# Substitutions in a minibinder against guanylate kinase

The starting design was a 94-residue minibinder modelled against a guanylate kinase from the PVC group of bacteria. It met the target with three helices, two strands and their connecting loops. All structures and outcomes here were computed predictions, not laboratory measurements.

Target sequence: MITPSWKPMIFIVSAPSGAGKTTLCDRLQAEFKSLHYAVTATTRAPREGEVDGKSYYFLTREDFERRLSEGRFLESALVHGHRYGSPRDPVEQALKDGKDVLMNLDVQGAASVRDYVARLPMGDRLKREVVDIFVVPPSLEVLQNRLLKRGKDSQEVIERRLKQAEEEISHWREYRYMVVNDDLAEAYDNMRAIILAERHRISNRAEDRYE

Starting binder sequence: QEELSARDRQELAFLEFKREYLKRKNSKKVQRALQRLYNNLFDVPDDNDAYDDDGDLYRAGYQSTDYDDEYLEVVRLFFDYLRSGDLAAVLASL

Here is the predicted structure of the unmutated complex.
């Protein structure tokens, strides 16, 4: 059994639409084999190219509802008639295996996970430090320009996405860290620095070297 | 005089990266990995930004996850290029 020199943590990353969070999370995955990326469960049918257990855990509505009633999701939501949720068991297993967990969640999902973990009894394996990071564009104007250059959305859809992004950004004070994504390499360096710094916090050390 | 935005500079860097990558390694798997990275960088997708046919946002979670060693290598090398500016050195392993 390998015991890490820090207690594994839950990292939550949230961002408004268009902030560029996906690439940053992919780069973290490429660097940190000790970082488990949480996979979402859903009741929607898989689309072409999606693979069960990798893109999502694809569950029937009955199976999802059963697991939900058993308290097996850290958070869940109903979106356009489909259920989405973050299964507890894979997250707990990753922490047990000495891996930090990265959760890619919207603002509501992040709040739900924080509340879930806060209510856990002190001996629970999921009772861990939650480190939440909010990735933002340099400005709403930059975000708008990014969405316009995409070229796939109508003006009405773009306006809706911007309004949603403003709402999401208004929650920034709920997070421990903010990372501005303008220069991609710099944004990644800042995210990396947060993860490494949290591993070195004395409250997160599993060290008894100086007893 | 007008200076390029960080996004424009990064797009130019990506196009040069892609051109040189494909000279060294050019398979369908590599082509898909480069396209996926481009789409993630410049088509403004996010794993949580799933939109239906009506354009309504709904939560999707992590969607880009054909877990794919080729894709993750492409991502790592591109970031190494952005950091170092030395494309030939970054791609020497190909």
């Amino acid at each position: 059994m390998i015991t890490p020199s820090w207690k594994p943590m839950i990292f939550i990353v949230s961002a408004p639409s268009g902030a560029g969070k996906t690439t940053l999370c992919d780069r973290l995955q490429a660097e940190f084999k000790s970082l488990h990326y949480a996979v979402t469960a859903t009741t929607r049918a898989p689309r072409e190219g999606e693979v069960d257990g990798k893109s999502y855990y694809f569950l029937t509505r009955e199976d999802f509802e059963r697991r939900l009633s058993e308290g097996r999701f850290l958070e869940s939501a109903l979106v356009h008639g489909h259920r989405y949720g973050s299964p507890r068991d894979p997250v707990e297993q990753a922490l047990k295996d000495g891996k930090d967990v990265l959760m890619n969640l919207d603002v509501q999902g992040a709040a739900s996970v924080r509340d879930y973990v806060a209510r856990l009894p002190m001996g629970d394996r999921l009772k861990r430090e939650v480190v939440d990071i909010f990735v933002v564009p340099p400005s709403l104007e930059v975000l708008q320009n990014r969405l316009l250059k995409r070229g796939k959305d109508s003006q009405e859809v773009i306006e809706r996405r911007l309004k949603q992004a403003e709402e999401e950004i208004s929650h920034w004070r709920e997070y421990r860290y903010m990372v501005v994504n303008d220069d991609l390499a710099e944004a990644y360096d800042n995210m990396r620095a947060i993860i490494l710094a949290e591993r070195h916090r004395i409250s997160n050390r599993a060290e008894d070297r100086y007893e | 005089q007008e200076e390029l935005s960080a996004r424009d500079r990064q797009e130019l860097a990506f196009l040069e990266f892609k051109r040189e990558y494909l000279k060294r390694k050019n398979s369908k798997k590599v082509q898909r990995a480069l396209q996926r990275l481009y789409n993630n960088l410049f088509d403004v997708p996010d794993d949580n930004d799933a939109y239906d046919d009506d354009g309504d946002l709904y939560r999707a979670g992590y969607q880009s996850t054909d877990y794919d060693d080729e894709y993750l290598e492409v991502v790592r090398l591109f970031f190494d290029y952005l950091r170092s500016g030395d494309l030939a050195a970054v791609l020497a392993s190909l």

The binder's first helix lay against target Arg146, Lys149 and Asp182, and its second against target Thr23 and Asp26. An acidic loop reached target Lys21 and Thr22, while the second strand ran past target Val79 and His80. From the third helix, binder Phe79 nestled among target Thr23, Leu24, Arg27, Leu184 and Tyr188.

Each variant was made from, and compared with, the best design so far, called the incumbent.

## 1. Leu57→Met

Leu57, in the binder's second strand, made a backbone hydrogen bond to target His80. With methionine there, the variant ranked about the same, and leucine stayed. Met57 held no consistent contact, suggesting that the hydrogen bond mattered little.

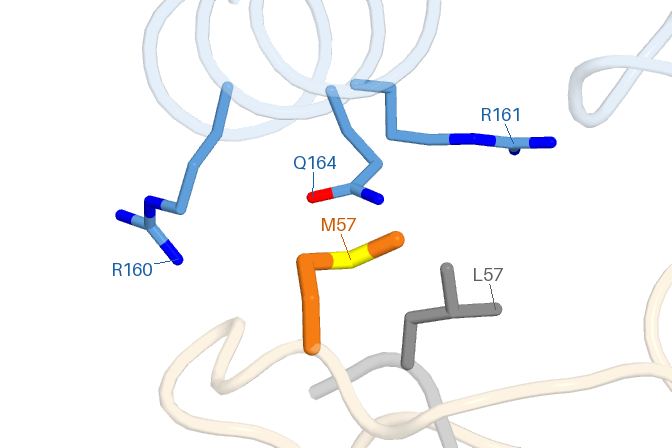
Leu57→Met, with the old side chain in gray, the new one in orange, and target Arg160, Arg161 and Gln164 in blue. The close-ups each come from a single predicted structure, whose polar contacts are dashed; only those that persist from model to model count as bonds in the text.

## 2. Arg7→Phe

In the binder's first helix, Arg7 rested against target Arg146, bringing two positive charges together. Phenylalanine was expected to enhance affinity, and this variant became the incumbent. Phe7 kept the contact with target Arg146, probably without the repulsion. Elsewhere, binder Asp52 replaced Leu57 as a hydrogen-bond partner of target His80.

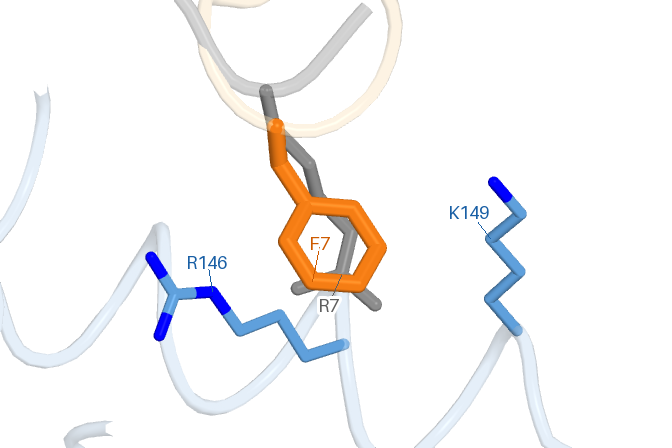
Arg7→Phe beside target Arg146 and Lys149.

## 3. Asp49→Tyr

In the incumbent, Asp49 of the binder's first strand only grazed target Ser17. The tyrosine variant was a better predicted binder and was carried forward.

Tyr49 lay against target Val79 and hydrogen-bonded to target Asp106. Tyrosine plausibly suited this mixed patch by offering a ring to the valine and a hydroxyl to the carboxylate. The pose also shifted: binder Asn48 gained hydrogen bonds to target Lys21 and the Ala15 backbone, while binder Tyr51 left target Arg161 and binder Asp52 left target His80.

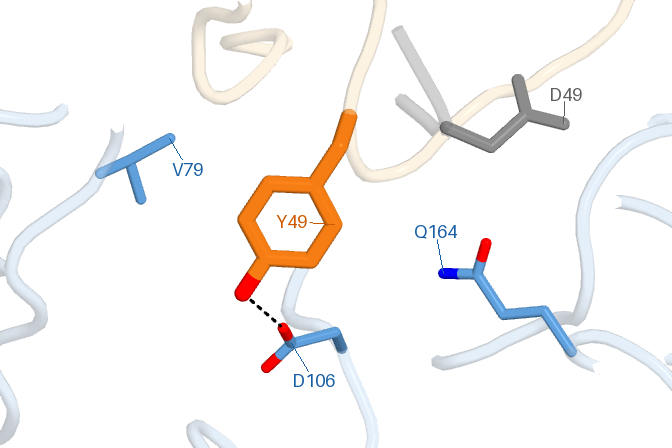
Asp49→Tyr with target Val79, Asp106 and Gln164, the old binder overlaid on the new pose.

## 4. Tyr58→Asn

Tyr58, in the binder's second strand, leaned on target Arg44 and Arg47. Asparagine ranked worse and was dropped. In a shifted pose, Asn58 touched target Val79 instead, and binder Tyr49 lost its hold on target Val79 and Asp106. New contacts with target Arg160 and Arg161 apparently did not compensate. The ring at position 58 may have helped position both strands.

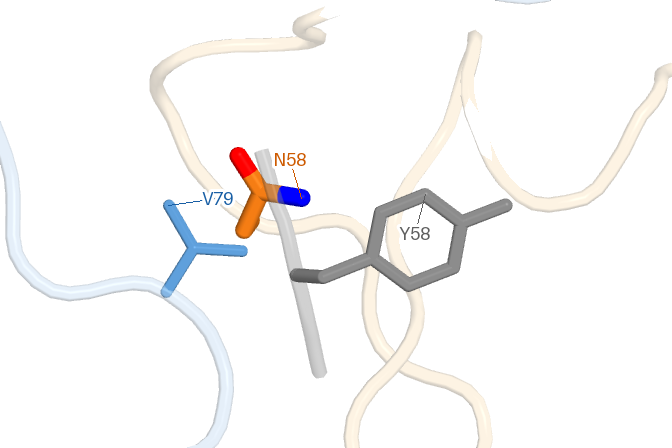
Tyr58→Asn near target Val79, the old binder overlaid on the new pose.

## 5. Asp43→Asn

Binder loop residue Asp43 formed a salt bridge with target Lys152 and a backbone hydrogen bond to target Arg150. Its neutral counterpart left predicted affinity about level and was not kept. Asn43 only brushed those residues, but binder Val44 and Pro45 gained contacts with target Arg150 and Arg161, respectively, perhaps offsetting the loss.

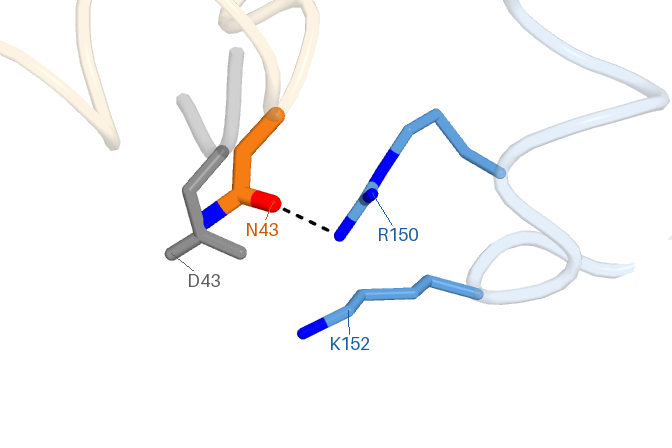
Asp43→Asn with target Arg150 and Lys152.

## 6. Leu72→Ser

On the binder's third helix, Leu72 covered target Gln29 and Ala30. Serine ranked alongside the incumbent, which stayed. The small polar side chain scarcely reached target Ala30, implying that this packing contributed little.

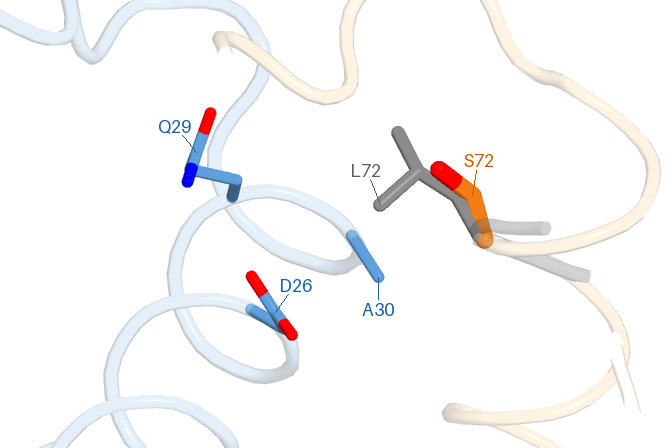
Leu72→Ser facing target Asp26, Gln29 and Ala30.

## 7. Leu41→Arg

Leu41, in the binder's second helix, sat against target Thr23 and Leu184. Arginine gave a comparable predicted binder and was not adopted. Arg41 still touched target Leu184 and hydrogen-bonded to target Asn181 and the Asp182 backbone, but it also approached the positive target Arg146. These effects may have cancelled.

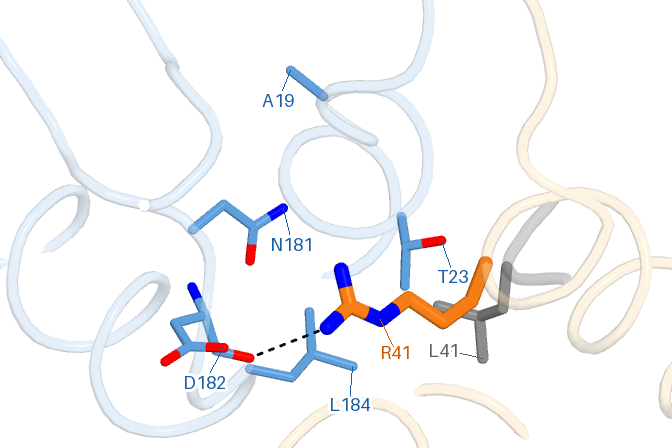
Leu41→Arg among target Thr23, Asn181, Asp182 and Leu184.

## 8. Tyr62→Phe

Binder loop residue Tyr62 rested on target Tyr37. Removing its hydroxyl made no clear difference to the ranking, so tyrosine remained. Phe62 kept that contact and added target Ala38, Leu102 and Asn104. The contacts did not explain why broader packing brought no benefit.

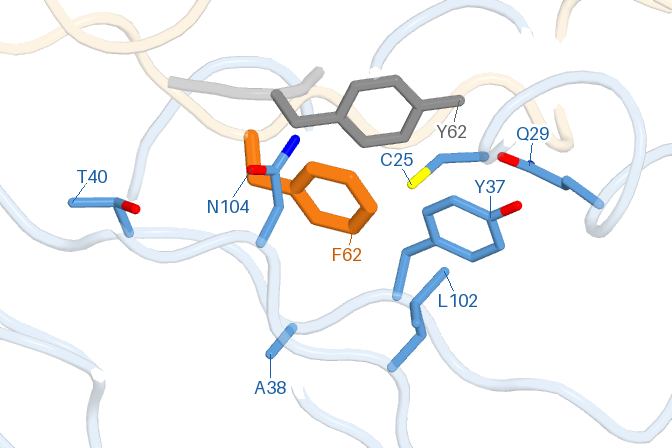
Tyr62→Phe with target Tyr37, Ala38, Leu102 and Asn104.

## 9. Asp46→Gln

Asp46, in the binder's acidic loop, lightly touched target Ser17 and Gly18. Glutamine was expected to reduce affinity and was discarded. Gln46 gained a hydrogen bond between its backbone and that of target Gly18, so its own contacts did not account for the result. One possibility is that negative charge was useful near target Lys21.

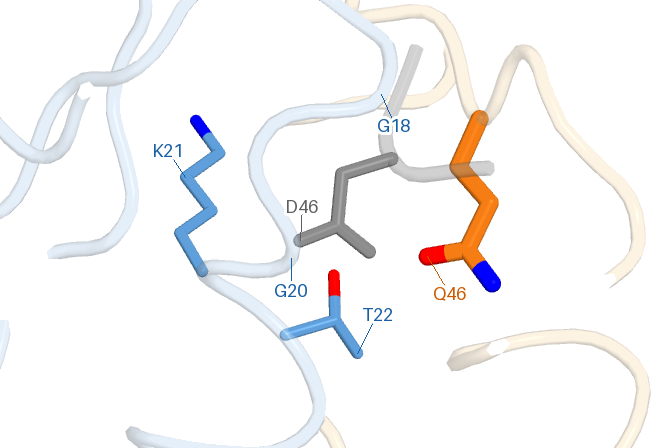
Asp46→Gln beside target Gly18, Gly20, Lys21 and Thr22.

## 10. Val75→Thr

Val75, on the binder's third helix, contacted target Asp26 and Arg27. Threonine ranked about equally, leaving the incumbent in place. Thr75 retained only the contact with target Arg27, where its valine-like shape was probably sufficient.

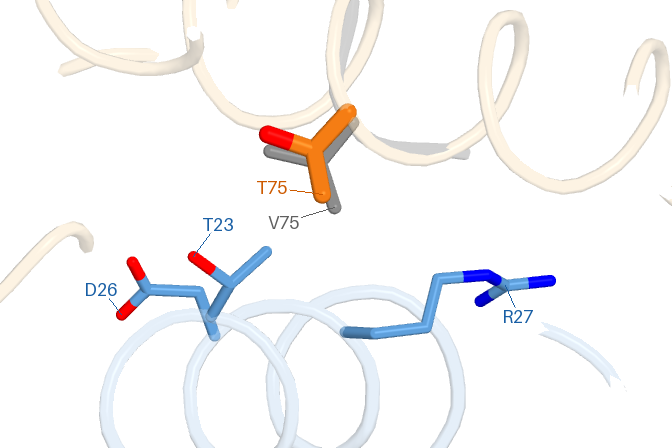
Val75→Thr opposite target Thr23, Asp26 and Arg27.

## 11. Thr65→His

Binder loop residue Thr65 had no lasting target partner in the incumbent. Histidine was expected to leave affinity much the same and was not retained. His65 reached target Gln29 through packing and a backbone hydrogen bond, but these apparently added little.

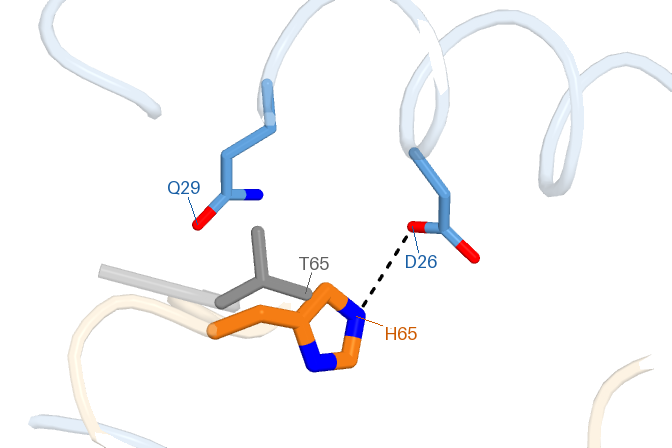
Thr65→His near target Asp26 and Gln29.

## 12. Leu57→Phe

By now, Leu57 of the binder's second strand lay against target Val79 and His80. Phenylalanine produced a similar predicted binder, and leucine stayed. The ring found no stable contact, although binder Arg59 gained a salt bridge with target Asp106. Together with the methionine variant, this suggested a tolerant position.

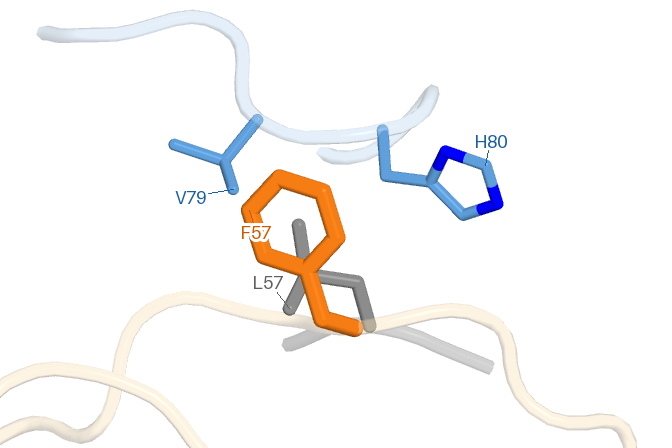
Leu57→Phe with target Val79 and His80.

## 13. Phe7→Asn

Phe7, in the binder's first helix, touched target Arg146 and Lys149. Asparagine ranked about the same, and phenylalanine remained. Asn7 contacted only target Arg146. Since two very different neutral residues served equally, the earlier gain probably came from removing arginine's charge more than from adding a ring.

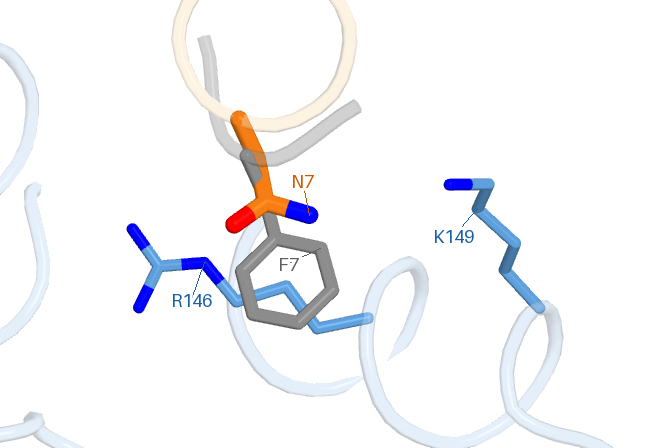
Phe7→Asn beside target Arg146 and Lys149.

## 14. Leu41→Ala and Asp68→His

Leu41 of the binder's second helix contacted target Thr23 and Leu184, while Asp68 of its third helix had no regular target partner. Together, the substitutions were expected to enhance affinity, and both entered the incumbent.

Ala41 sat against target Thr23, and both it and binder Asn40 gained backbone hydrogen bonds to that residue. His68 merely skimmed target Gln29. A smaller side chain may have let the second helix settle closer, or losing a negative charge may have helped the third. Neither substitution was tested alone, so neither could be credited.

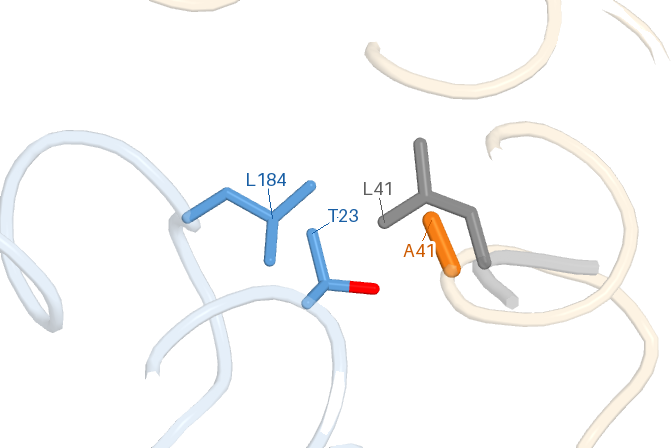
Leu41→Ala with target Thr23 and Leu184.

## 15. Ala6→Ser

Ala6, in the binder's first helix, abutted target Asp182. Serine left the ranking essentially unchanged and was not kept. Ser6 made the same contact, and its hydroxyl seemed to offer nothing further.

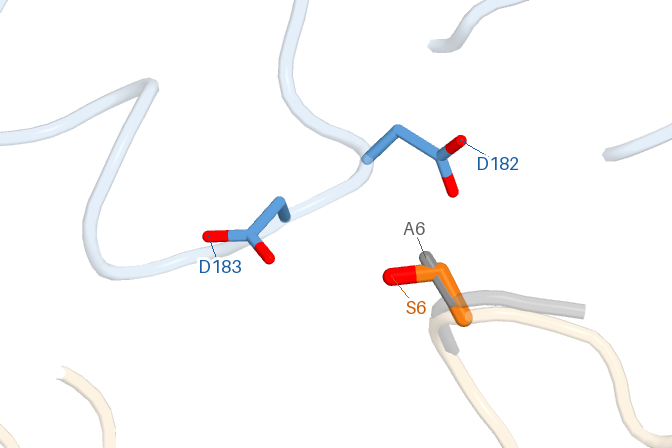
Ala6→Ser next to target Asp182 and Asp183.

## 16. Leu72→Ala

Leu72 of the binder's third helix now rested only on target Ala30. The alanine variant was an equivalent predicted binder, so the incumbent stood. Like serine before it, Ala72 hardly reached target Ala30, again suggesting that bulk was dispensable here.

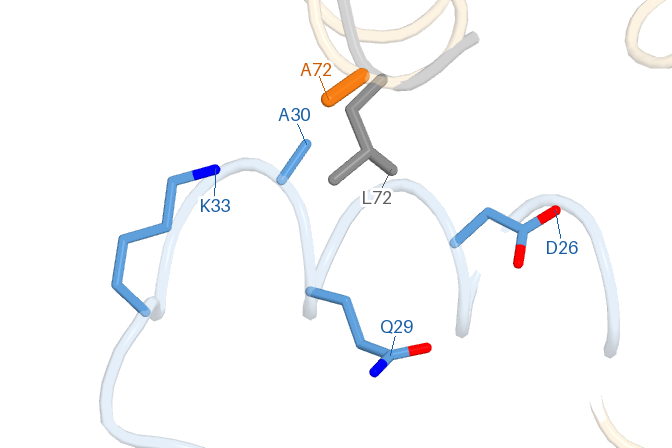
Leu72→Ala facing target Gln29, Ala30 and Lys33.

## 17. Asp47→Val and Asp52→Gln

Binder loop residue Asp47 hydrogen-bonded to target Thr22 and to the backbone of target Gly20 and Lys21. Asp52, in the binder's first strand, formed a salt bridge with target Arg47. The double variant was a poorer predicted binder and was set aside.

Val47 made no persistent contact, and Gln52 only grazed target His80. The pose shifted, and binder Val44 lost target Arg146, Leu147 and Arg150. Valine's side chain cannot accept hydrogen bonds and glutamine cannot form a salt bridge, so either substitution or both could have been responsible.

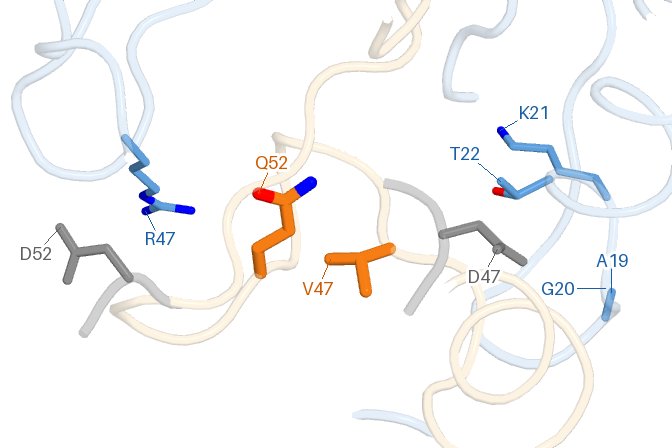
Asp47→Val and Asp52→Gln with target Gly20, Lys21, Thr22 and Arg47, the old binder overlaid on the new pose.

## The resulting design

Variant 14 was the best overall and ranked far better than the start, with a confidently predicted interface. It carried Arg7→Phe, Leu41→Ala, Asp49→Tyr and Asp68→His.

Final binder sequence: QEELSAFDRQELAFLEFKREYLKRKNSKKVQRALQRLYNNAFDVPDDNYAYDDDGDLYRAGYQSTDYHDEYLEVVRLFFDYLRSGDLAAVLASL

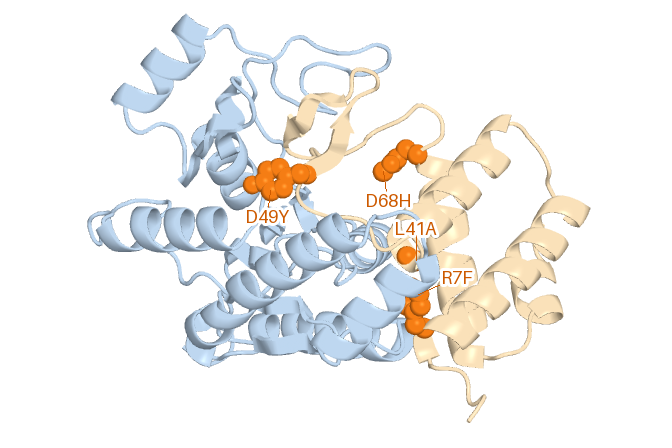
The final complex, with the target in pale blue, the binder in pale orange, and side chains that differ from the start as orange spheres.

## What this target wants from a binder

The predictions favored tyrosine on both binder strands: at position 49 to span target Val79 and Asp106, and at 58 to lie against target Arg44. Binder position 7, beside target Arg146, did best uncharged, whether aromatic or polar. Alanine at 41 and histidine at 68 were favored as a pair.

Along target Ser17 to Thr22, the predictions preferred an acidic binder loop, with aspartate over glutamine at 46. They also favored keeping binder Asp47 and Asp52, although these were tested only together. Binder Phe79 packed broadly around target Leu24, Leu184 and Tyr188, and binder Asp8, Arg59 and Arg83 formed salt bridges, but none of these was varied.

The choices to avoid, by these predictions, were arginine at binder position 7, aspartate at 49, asparagine in place of the ring at 58, and removal of the carboxylates at 46 or at 47 and 52 together. Binder positions 6, 43, 57, 62, 65, 72 and 75 tolerated the substitutions tried, and extra contacts alone did not guarantee a better rank.